The binder covered a surface built from both helices and loops on a DUF1871 family protein from Nitrobacteraceae. The helical part presented several charged side chains along with a tyrosine and a methionine, while two loops offered hydrophobic side chains and exposed backbone.

Target sequence, possibly a single domain of the protein: MPSKLDLIRALLLSDWDPIGVSGCEGAENEYDRYALQVFNMLEDGAGAESIASYLTGVVTDRMSLAGRPEADHRIAARVLMIYQS

Starting minibinder, 93 residues: MKLRNMSKKEQKFYRKKFQKRINKLFELQRKNLDKAKEMGNPKAAKDIAAAVRIAIKIRDLEENLGSVEEIEELLDEWEEALKEIAEELKANE

Computed backbone of the complex, before any changes:
């Protein structure tokens, strides 16, 4: 059975994917560090707003890409649902 | 020479200098990404991911007040990578 971390990894790759590497061979691990950080934040009791802010900050401040805060809020809500399931 | 060994005034000077270059390269990265997504070009997406990793290294060095020389080398590497991607995208359109 896939772990909650594995499900979050898959979600970030399939649906968050700010670079557009889903489906690219060899890029399956591109977002692993962010999935791990999100999982750790959830372990510490973070809510959806904190997760969304983190994801947007990764896109804008780390990746130097244009932010997508509305999309990141939706991803954060789904991540929280996975963690709580 | 590491930013941590410089005065706050010197650190601010270099951060402004780096940010000016980062802003220019951000626009090239954005244009490359927009074009790669328009074309549905997965190789370009993978190449852009590699360029993003360079940008992340630059940010990490700035936050850790690291070497000015290493930041400048990574900025050159990032610029070269983005220009190569732009040339490849143009050649394949």
């Amino acid at each position: 059975m896939p772990s909650k971390l594995d499900l979050i990894r898959a979600l970030l790759l399939s649906d968050w994917d700010p670079i557009g590497v889903s489906g690219c061979e060899g890029a399956e691990n591109e977002y692993d560090r962010y999935a791990l950080q999100v999982f750790n934040m959830l372990e510490d009791g973070a809510g959806a707003e904190s997760i969304a802010s983190y994801l947007t900050g990764v896109v804008t401040d780390r990746m130097s890409l244009a932010g997508r805060p509305e999309a990141d809020h939706r991803i954060a809500a789904r991540v929280l649902m996975i963690y709580q399931s | 020479m590491k930013l941590r060994n410089m005065s706050k005034k010197e650190q601010k000077f270099y951060r402004k200098k780096f940010q000016k270059r980062i802003n220019k390269l951000f626009e090239l990265q954005r244009k490359n990404l927009d074009k790669a997504k328009e074309m549905g070009n997965p190789k370009a997406a993978k190449d852009i991911a590699a360029a993003v990793r360079i940008a992340i290294k630059i940010r990490d060095l700035e936050e850790n007040l690291g070497s000015v020389e290493e930041i400048e080398e990574l900025l050159d590497e990032w610029e070269e990578a983005l220009k190569e991607i732009a040339e490849e995208l143009k050649a394949n359109e």

Structures and outcomes alike were computed and had no experimental confirmation. Each design was made from, and compared with, the best one so far, called the template. All mutations were in the binder.

## Design 1: R59F

As far as binding the target went, R59F was predicted to be detrimental. Arg59, in binder helix 2, had rested against target Arg62, and the phenylalanine variant could not be placed reliably on the target. A rigid ring may have been a poor substitute for the flexible arginine in this background, but the cause remained uncertain.

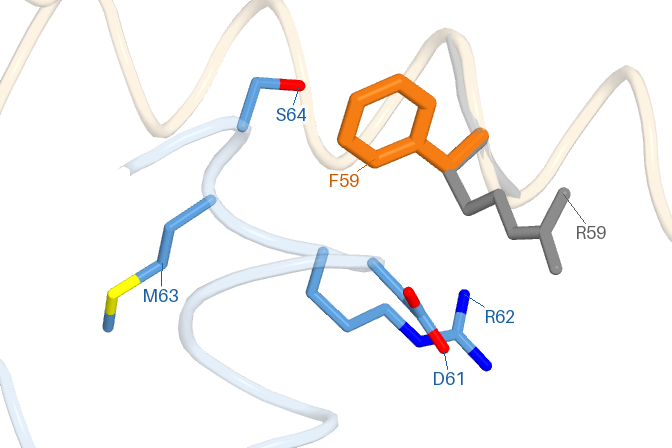
R59F overlaid on the template's pose, with the old side chain in gray, the new one in orange and target Asp61, Arg62, Met63 and Ser64 in blue. These views use one predicted model apiece and draw its polar contacts as dashes; only those that persist from model to model count as bonds in the text.

## Design 2: D60L

Variant D60L was classed as affinity-lowering in the prediction. Asp60 in binder helix 2 had formed a salt bridge with target Arg62. Leucine has a similar branched shape but no charge, so losing that pairing was the likely cause, although no dependable complex emerged to check.

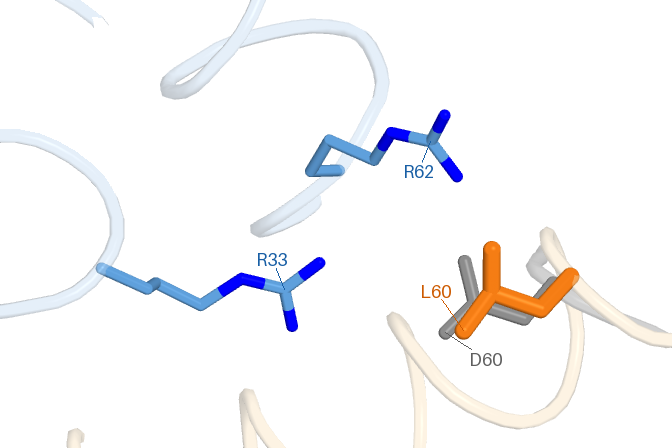
D60L overlaid on the template's pose, beside target Arg33 and Arg62.

## Design 3: Q29L and E63Q

In the Q29L and E63Q variant, predicted recognition of the target was poorer than in the template. Gln29 in binder helix 1 had hydrogen-bonded to the backbone of target Met63 and Ser64, while Glu63 in binder helix 2 had paired with target Arg62. Leucine cannot make those hydrogen bonds, and glutamine cannot make a salt bridge. The binding mode became uncertain, and neither mutation could be blamed individually.

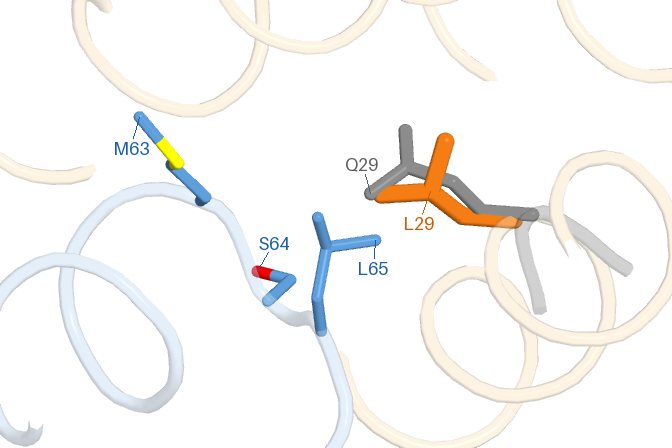
Q29L with target Met63, Ser64 and Leu65.

## Design 4: F26L

For binding to the target, F26L was computed to be harmful. Phe26 in binder helix 1 had lain against target Ser64 and Leu65. The smaller leucine probably covered this loop less well, though the variant gave no trustworthy bound structure.

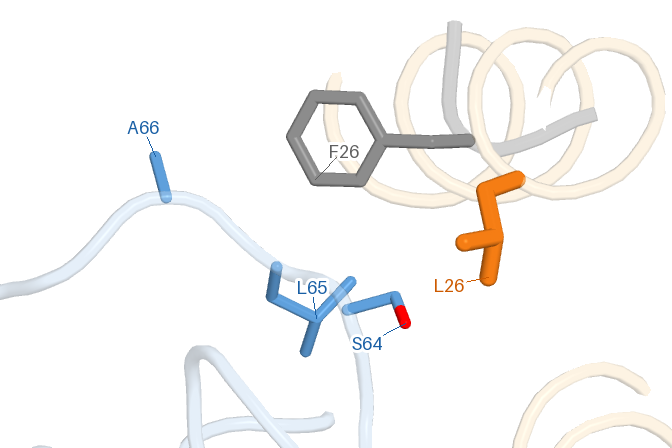
F26L with target Ser64, Leu65 and Ala66.

## Design 5: A45L

Predicted binding strength for the A45L variant was higher than for the template. Position 45 in binder helix 2 only grazed target Ile19, Gly20 and Val21, whether it held alanine or leucine. Extra hydrophobic bulk near this nonpolar loop may have helped, but the contacts did not explain the gain. A45L was carried forward.

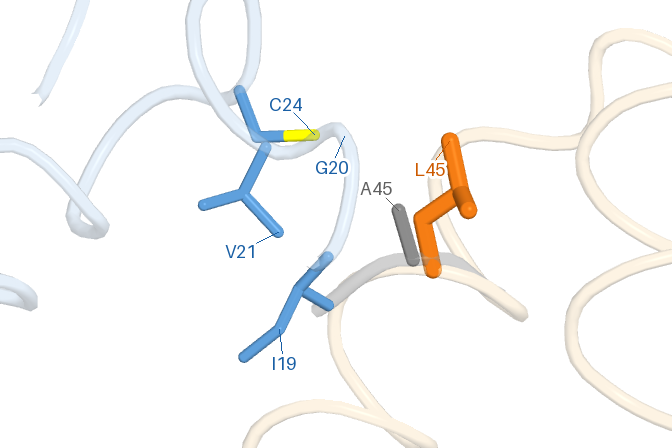
A45L with target Ile19, Gly20, Val21 and Cys24.

## Design 6: R53M

As far as modelled binding went, R53M was strongly detrimental. Arg53 in binder helix 2 had formed a salt bridge with target Glu30. Methionine kept a long side chain but dropped the charge, and no convincing complex was found, suggesting that the charge pair helped hold the binder in place.

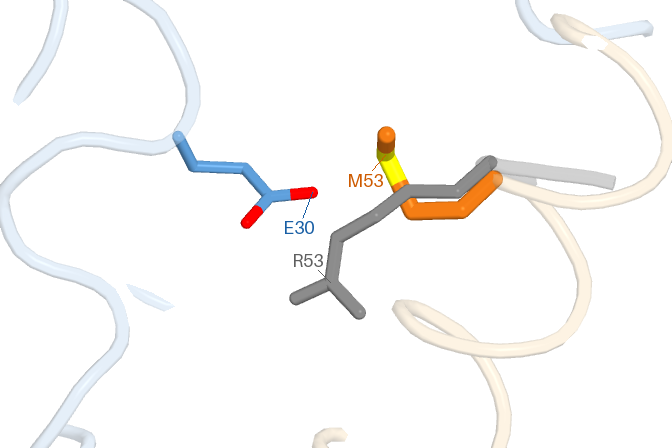
R53M with target Glu30.

## Design 7: D60A

Variant D60A was predicted to be sharply affinity-lowering. In this template, binder Asp60 bridged both Arg33 and Arg62 of the target, and with alanine the binder had no well-defined placement. Since a small and a large nonpolar replacement had both fared worse, the missing carboxylate was a likelier cause than size.

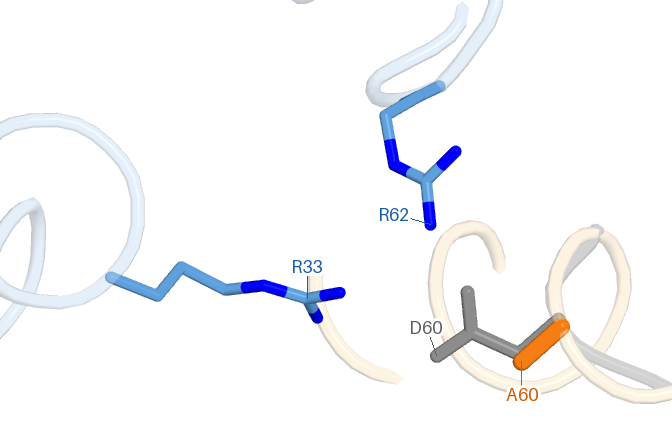
D60A overlaid on the template's pose, beside target Arg33 and Arg62.

## Design 8: I56E

In the I56E variant, computed recognition of the target was greatly improved over the template. Ile56 in binder helix 2 had made nonpolar contact with target Arg62 and Met63. Glutamate instead formed salt bridges with target Arg33 and Arg62 and a hydrogen bond to target Tyr34, while also lying against the latter two. Two arginines and a hydroxyl are natural partners for a carboxylate, which plausibly explained the gain.

The binder also shifted on the target. Its Gln29 exchanged a hydrogen bond to the backbone of target Met63 for one to that of Arg62, its Arg30 reached the backbone of target Ser64, and its Phe26 left target Leu65 and Ala66. I56E joined A45L in the template.

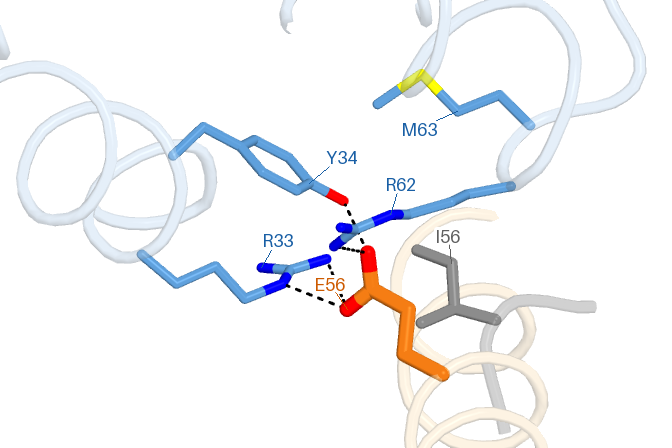
I56E with target Arg33, Tyr34, Arg62 and Met63.

## Design 9: E56M

For predicted binding to the target, E56M was very harmful. Methionine still touched target Arg33, Tyr34 and Arg62, but the salt bridges and hydrogen bond were gone, and the contacts of binder helix 1 largely returned to their earlier pattern. Filling the space was apparently not enough to match glutamate.

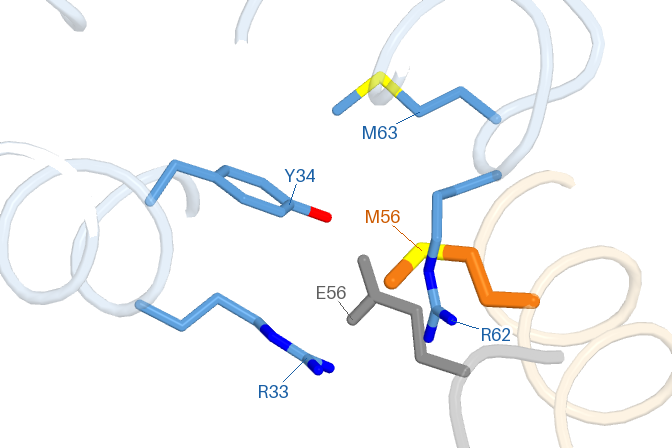
E56M with target Arg33, Tyr34, Arg62 and Met63.

## Design 10: V52F

Modelled binding strength for the V52F variant seemed about level with the template. Val52 in binder helix 2 had sat against target Arg62 and Met63, whereas phenylalanine met the target's hydrophobic Ile19, Met63 and Leu65. Elsewhere, binder Arg59 gained a hydrogen bond to the backbone of target Asp61, and binder Gln29 lost its bond to the backbone of target Arg62. Gains and losses may have cancelled, and the template kept valine.

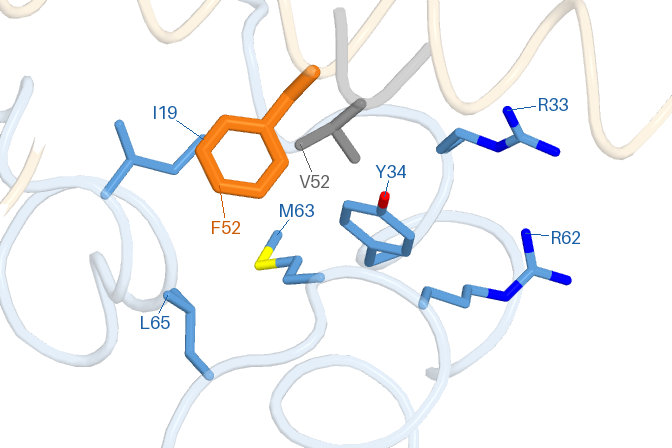
V52F with target Ile19, Arg33, Tyr34, Arg62, Met63 and Leu65.

## Design 11: Q29G

As far as binding the target went, Q29G was predicted to be highly detrimental. Binder Gln29 had hydrogen-bonded to target Ser64 and the backbone of target Arg62, while glycine made no lasting contact. Losing those bonds probably loosened the hold of binder helix 1, and glycine also tends to destabilize helices.

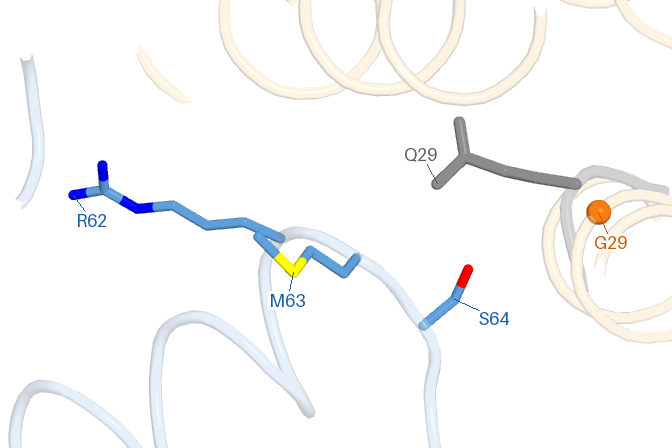
Q29G with target Arg62, Met63 and Ser64.

## Design 12: R53K

Variant R53K was computed to be affinity-lowering. Lysine preserved the salt bridge with target Glu30 but lost arginine's contact with target Arg33. The binder shifted, and its Arg30 let go of target Ser64. Positive charge thus seemed to be only part of the requirement, with arginine's longer reach and flat guanidinium group perhaps supplying the rest.

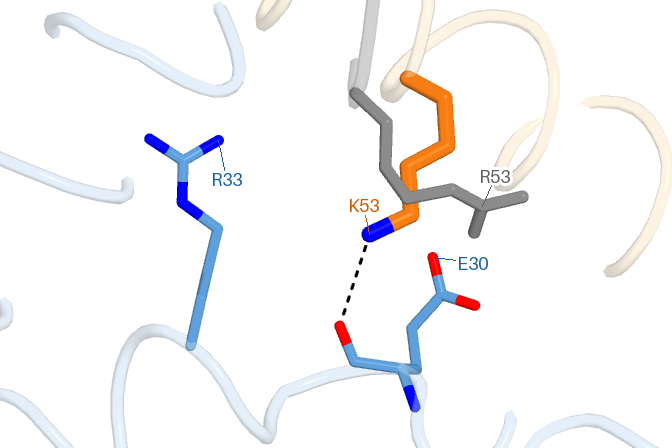
R53K with target Glu30 and Arg33.

## Design 13: R59F

In the R59F variant, predicted recognition of the target was improved over the template. Binder Arg59 now sat close to the like charge of target Arg62. Phenylalanine only brushed target Asp61 and Arg62, so relief of repulsion was a likelier explanation than its own packing, although binder Phe26 also gained contact with target Arg62.

The same mutation had fared worse in design 1, before A45L and I56E were present, so its effect depended on the background. This time R59F was carried forward.

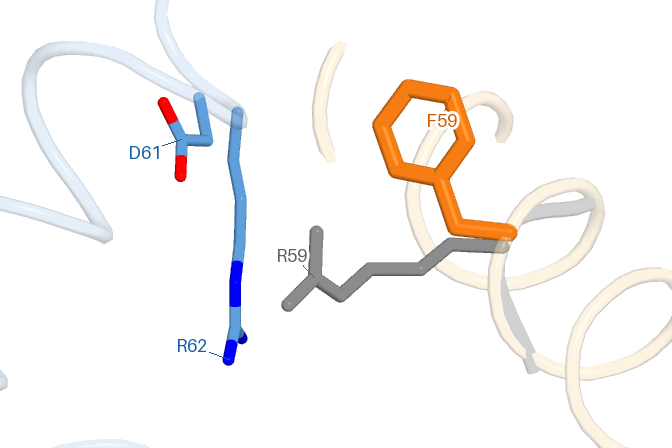
R59F with target Asp61 and Arg62.

## Design 14: K46L

For binding to the target, K46L was essentially inconsequential in the prediction. Lys46 in binder helix 2 had touched target Cys24 and hydrogen-bonded to the backbone of target Glu25. Leucine gave up that bond and nestled against target Val21, Cys24 and Ala27, apparently an even trade. The template kept lysine.

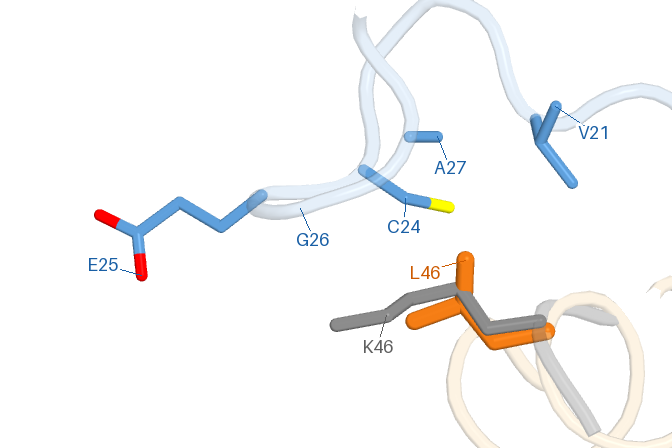
K46L with target Val21, Cys24, Glu25, Gly26 and Ala27.

## Design 15: E56Y

Expected binding strength for the E56Y variant was far lower than for the template. Tyrosine can form hydrogen bonds, but it is bulky and lacks the charge that had paired binder Glu56 with target Arg33 and Arg62. No reliable complex was obtained. Together with isoleucine and methionine, it pointed to negative charge as the feature that mattered here.

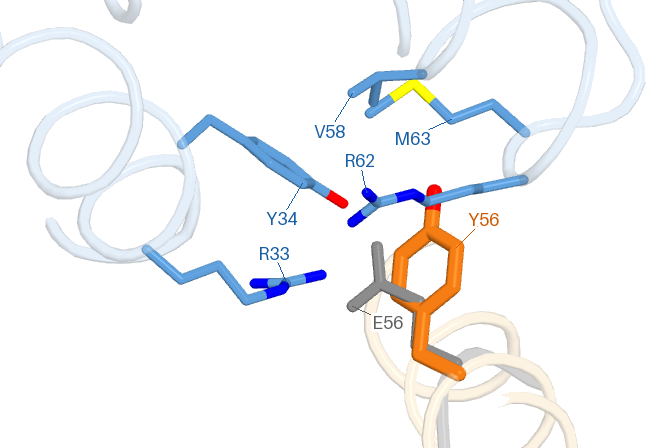
E56Y overlaid on the template's pose, beside target Arg33, Tyr34, Val58, Arg62 and Met63.

## Design 16: V52F

As far as computed binding went, V52F was strongly detrimental on this template. Phenylalanine exchanged valine's contact with target Arg62 for one with Ile19 and kept target Met63, but unlike in design 10 it did not reach target Leu65. Binder Gln29 lost its hydrogen bonds to both Arg62 and Ser64 of the target. The ring may have been harder to accommodate with binder Phe59 present, though the contacts did not fully explain so large a drop. Valine stayed.

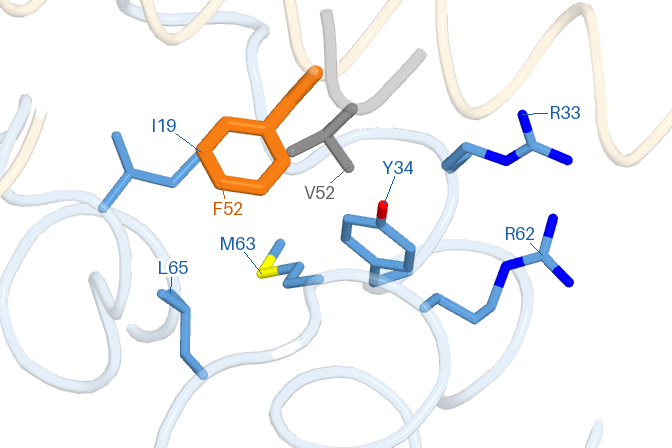
V52F with target Ile19, Arg33, Tyr34, Arg62, Met63 and Leu65.

## Design 17: R30Q and P42K

The variant combining R30Q and P42K was predicted to be affinity-enhancing. In binder helix 1, Arg30 had bonded to the backbone of target Ser64 and touched target Leu65, whereas glutamine lay against target Ala66 and bonded to its backbone. In binder helix 2, Pro42 had scarcely reached target Cys24, whereas lysine rested on it and hydrogen-bonded to the backbone of target Gly23.

Binder Phe26 also moved from target Arg62 onto Ser64, Leu65 and Ala66, and binder Gln29 switched to the backbone of target Met63 and Ser64. A closer fit to either target loop could have accounted for the gain, since neither mutation was tested alone. Both were kept.

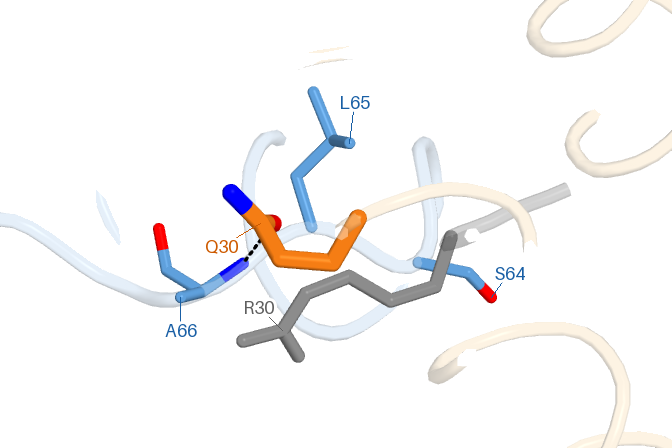
R30Q with target Ser64, Leu65 and Ala66.

## The resulting binder

Design 17 was the best overall. It carried R30Q, P42K, A45L, I56E and R59F, had a confidently modelled interface, and ranked far above the start in predicted binding.

Final sequence: MKLRNMSKKEQKFYRKKFQKRINKLFELQQKNLDKAKEMGNKKALKDIAAAVRIAEKIFDLEENLGSVEEIEELLDEWEEALKEIAEELKANE

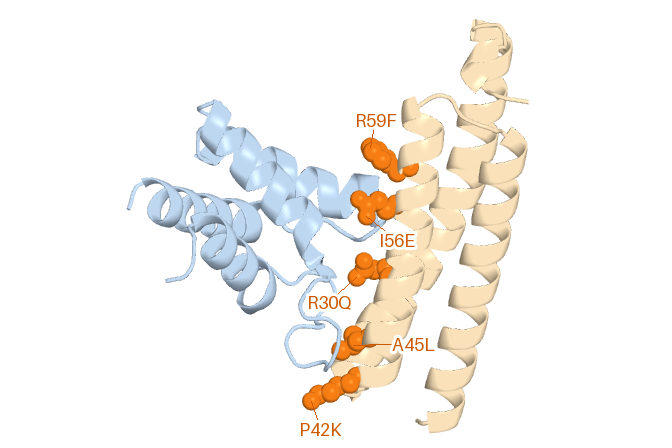
The whole final complex, with the target in pale blue, the binder in pale orange and the side chains that differ from the start as orange spheres.

## What the target wanted

The predictions favored complementary charges on binder helix 2: glutamate at 56 facing target Arg33, Tyr34 and Arg62, aspartate at 60 facing target Arg62, and arginine at 53 facing target Glu30. With binder Leu45 and Glu56 in place, they preferred phenylalanine to arginine at 59.

Along the target loop from Ser64 to Ala66, they favored phenylalanine at binder position 26 and a hydrogen-bonding glutamine at 29. Near the target loop from Pro18 to Glu25, leucine was preferred to alanine at binder position 45, and 46 accepted lysine or leucine. Binder Gln30 and Lys42, each bonding to loop backbone, were supported only as a pair.

The binder changes to avoid, according to the predictions, were removing the charge at 53, 56 or 60, substituting even lysine at 53, shrinking Phe26 and stripping the side chain from Gln29. Valine was the safer choice at 52, where phenylalanine was neutral at best and very costly alongside Phe59.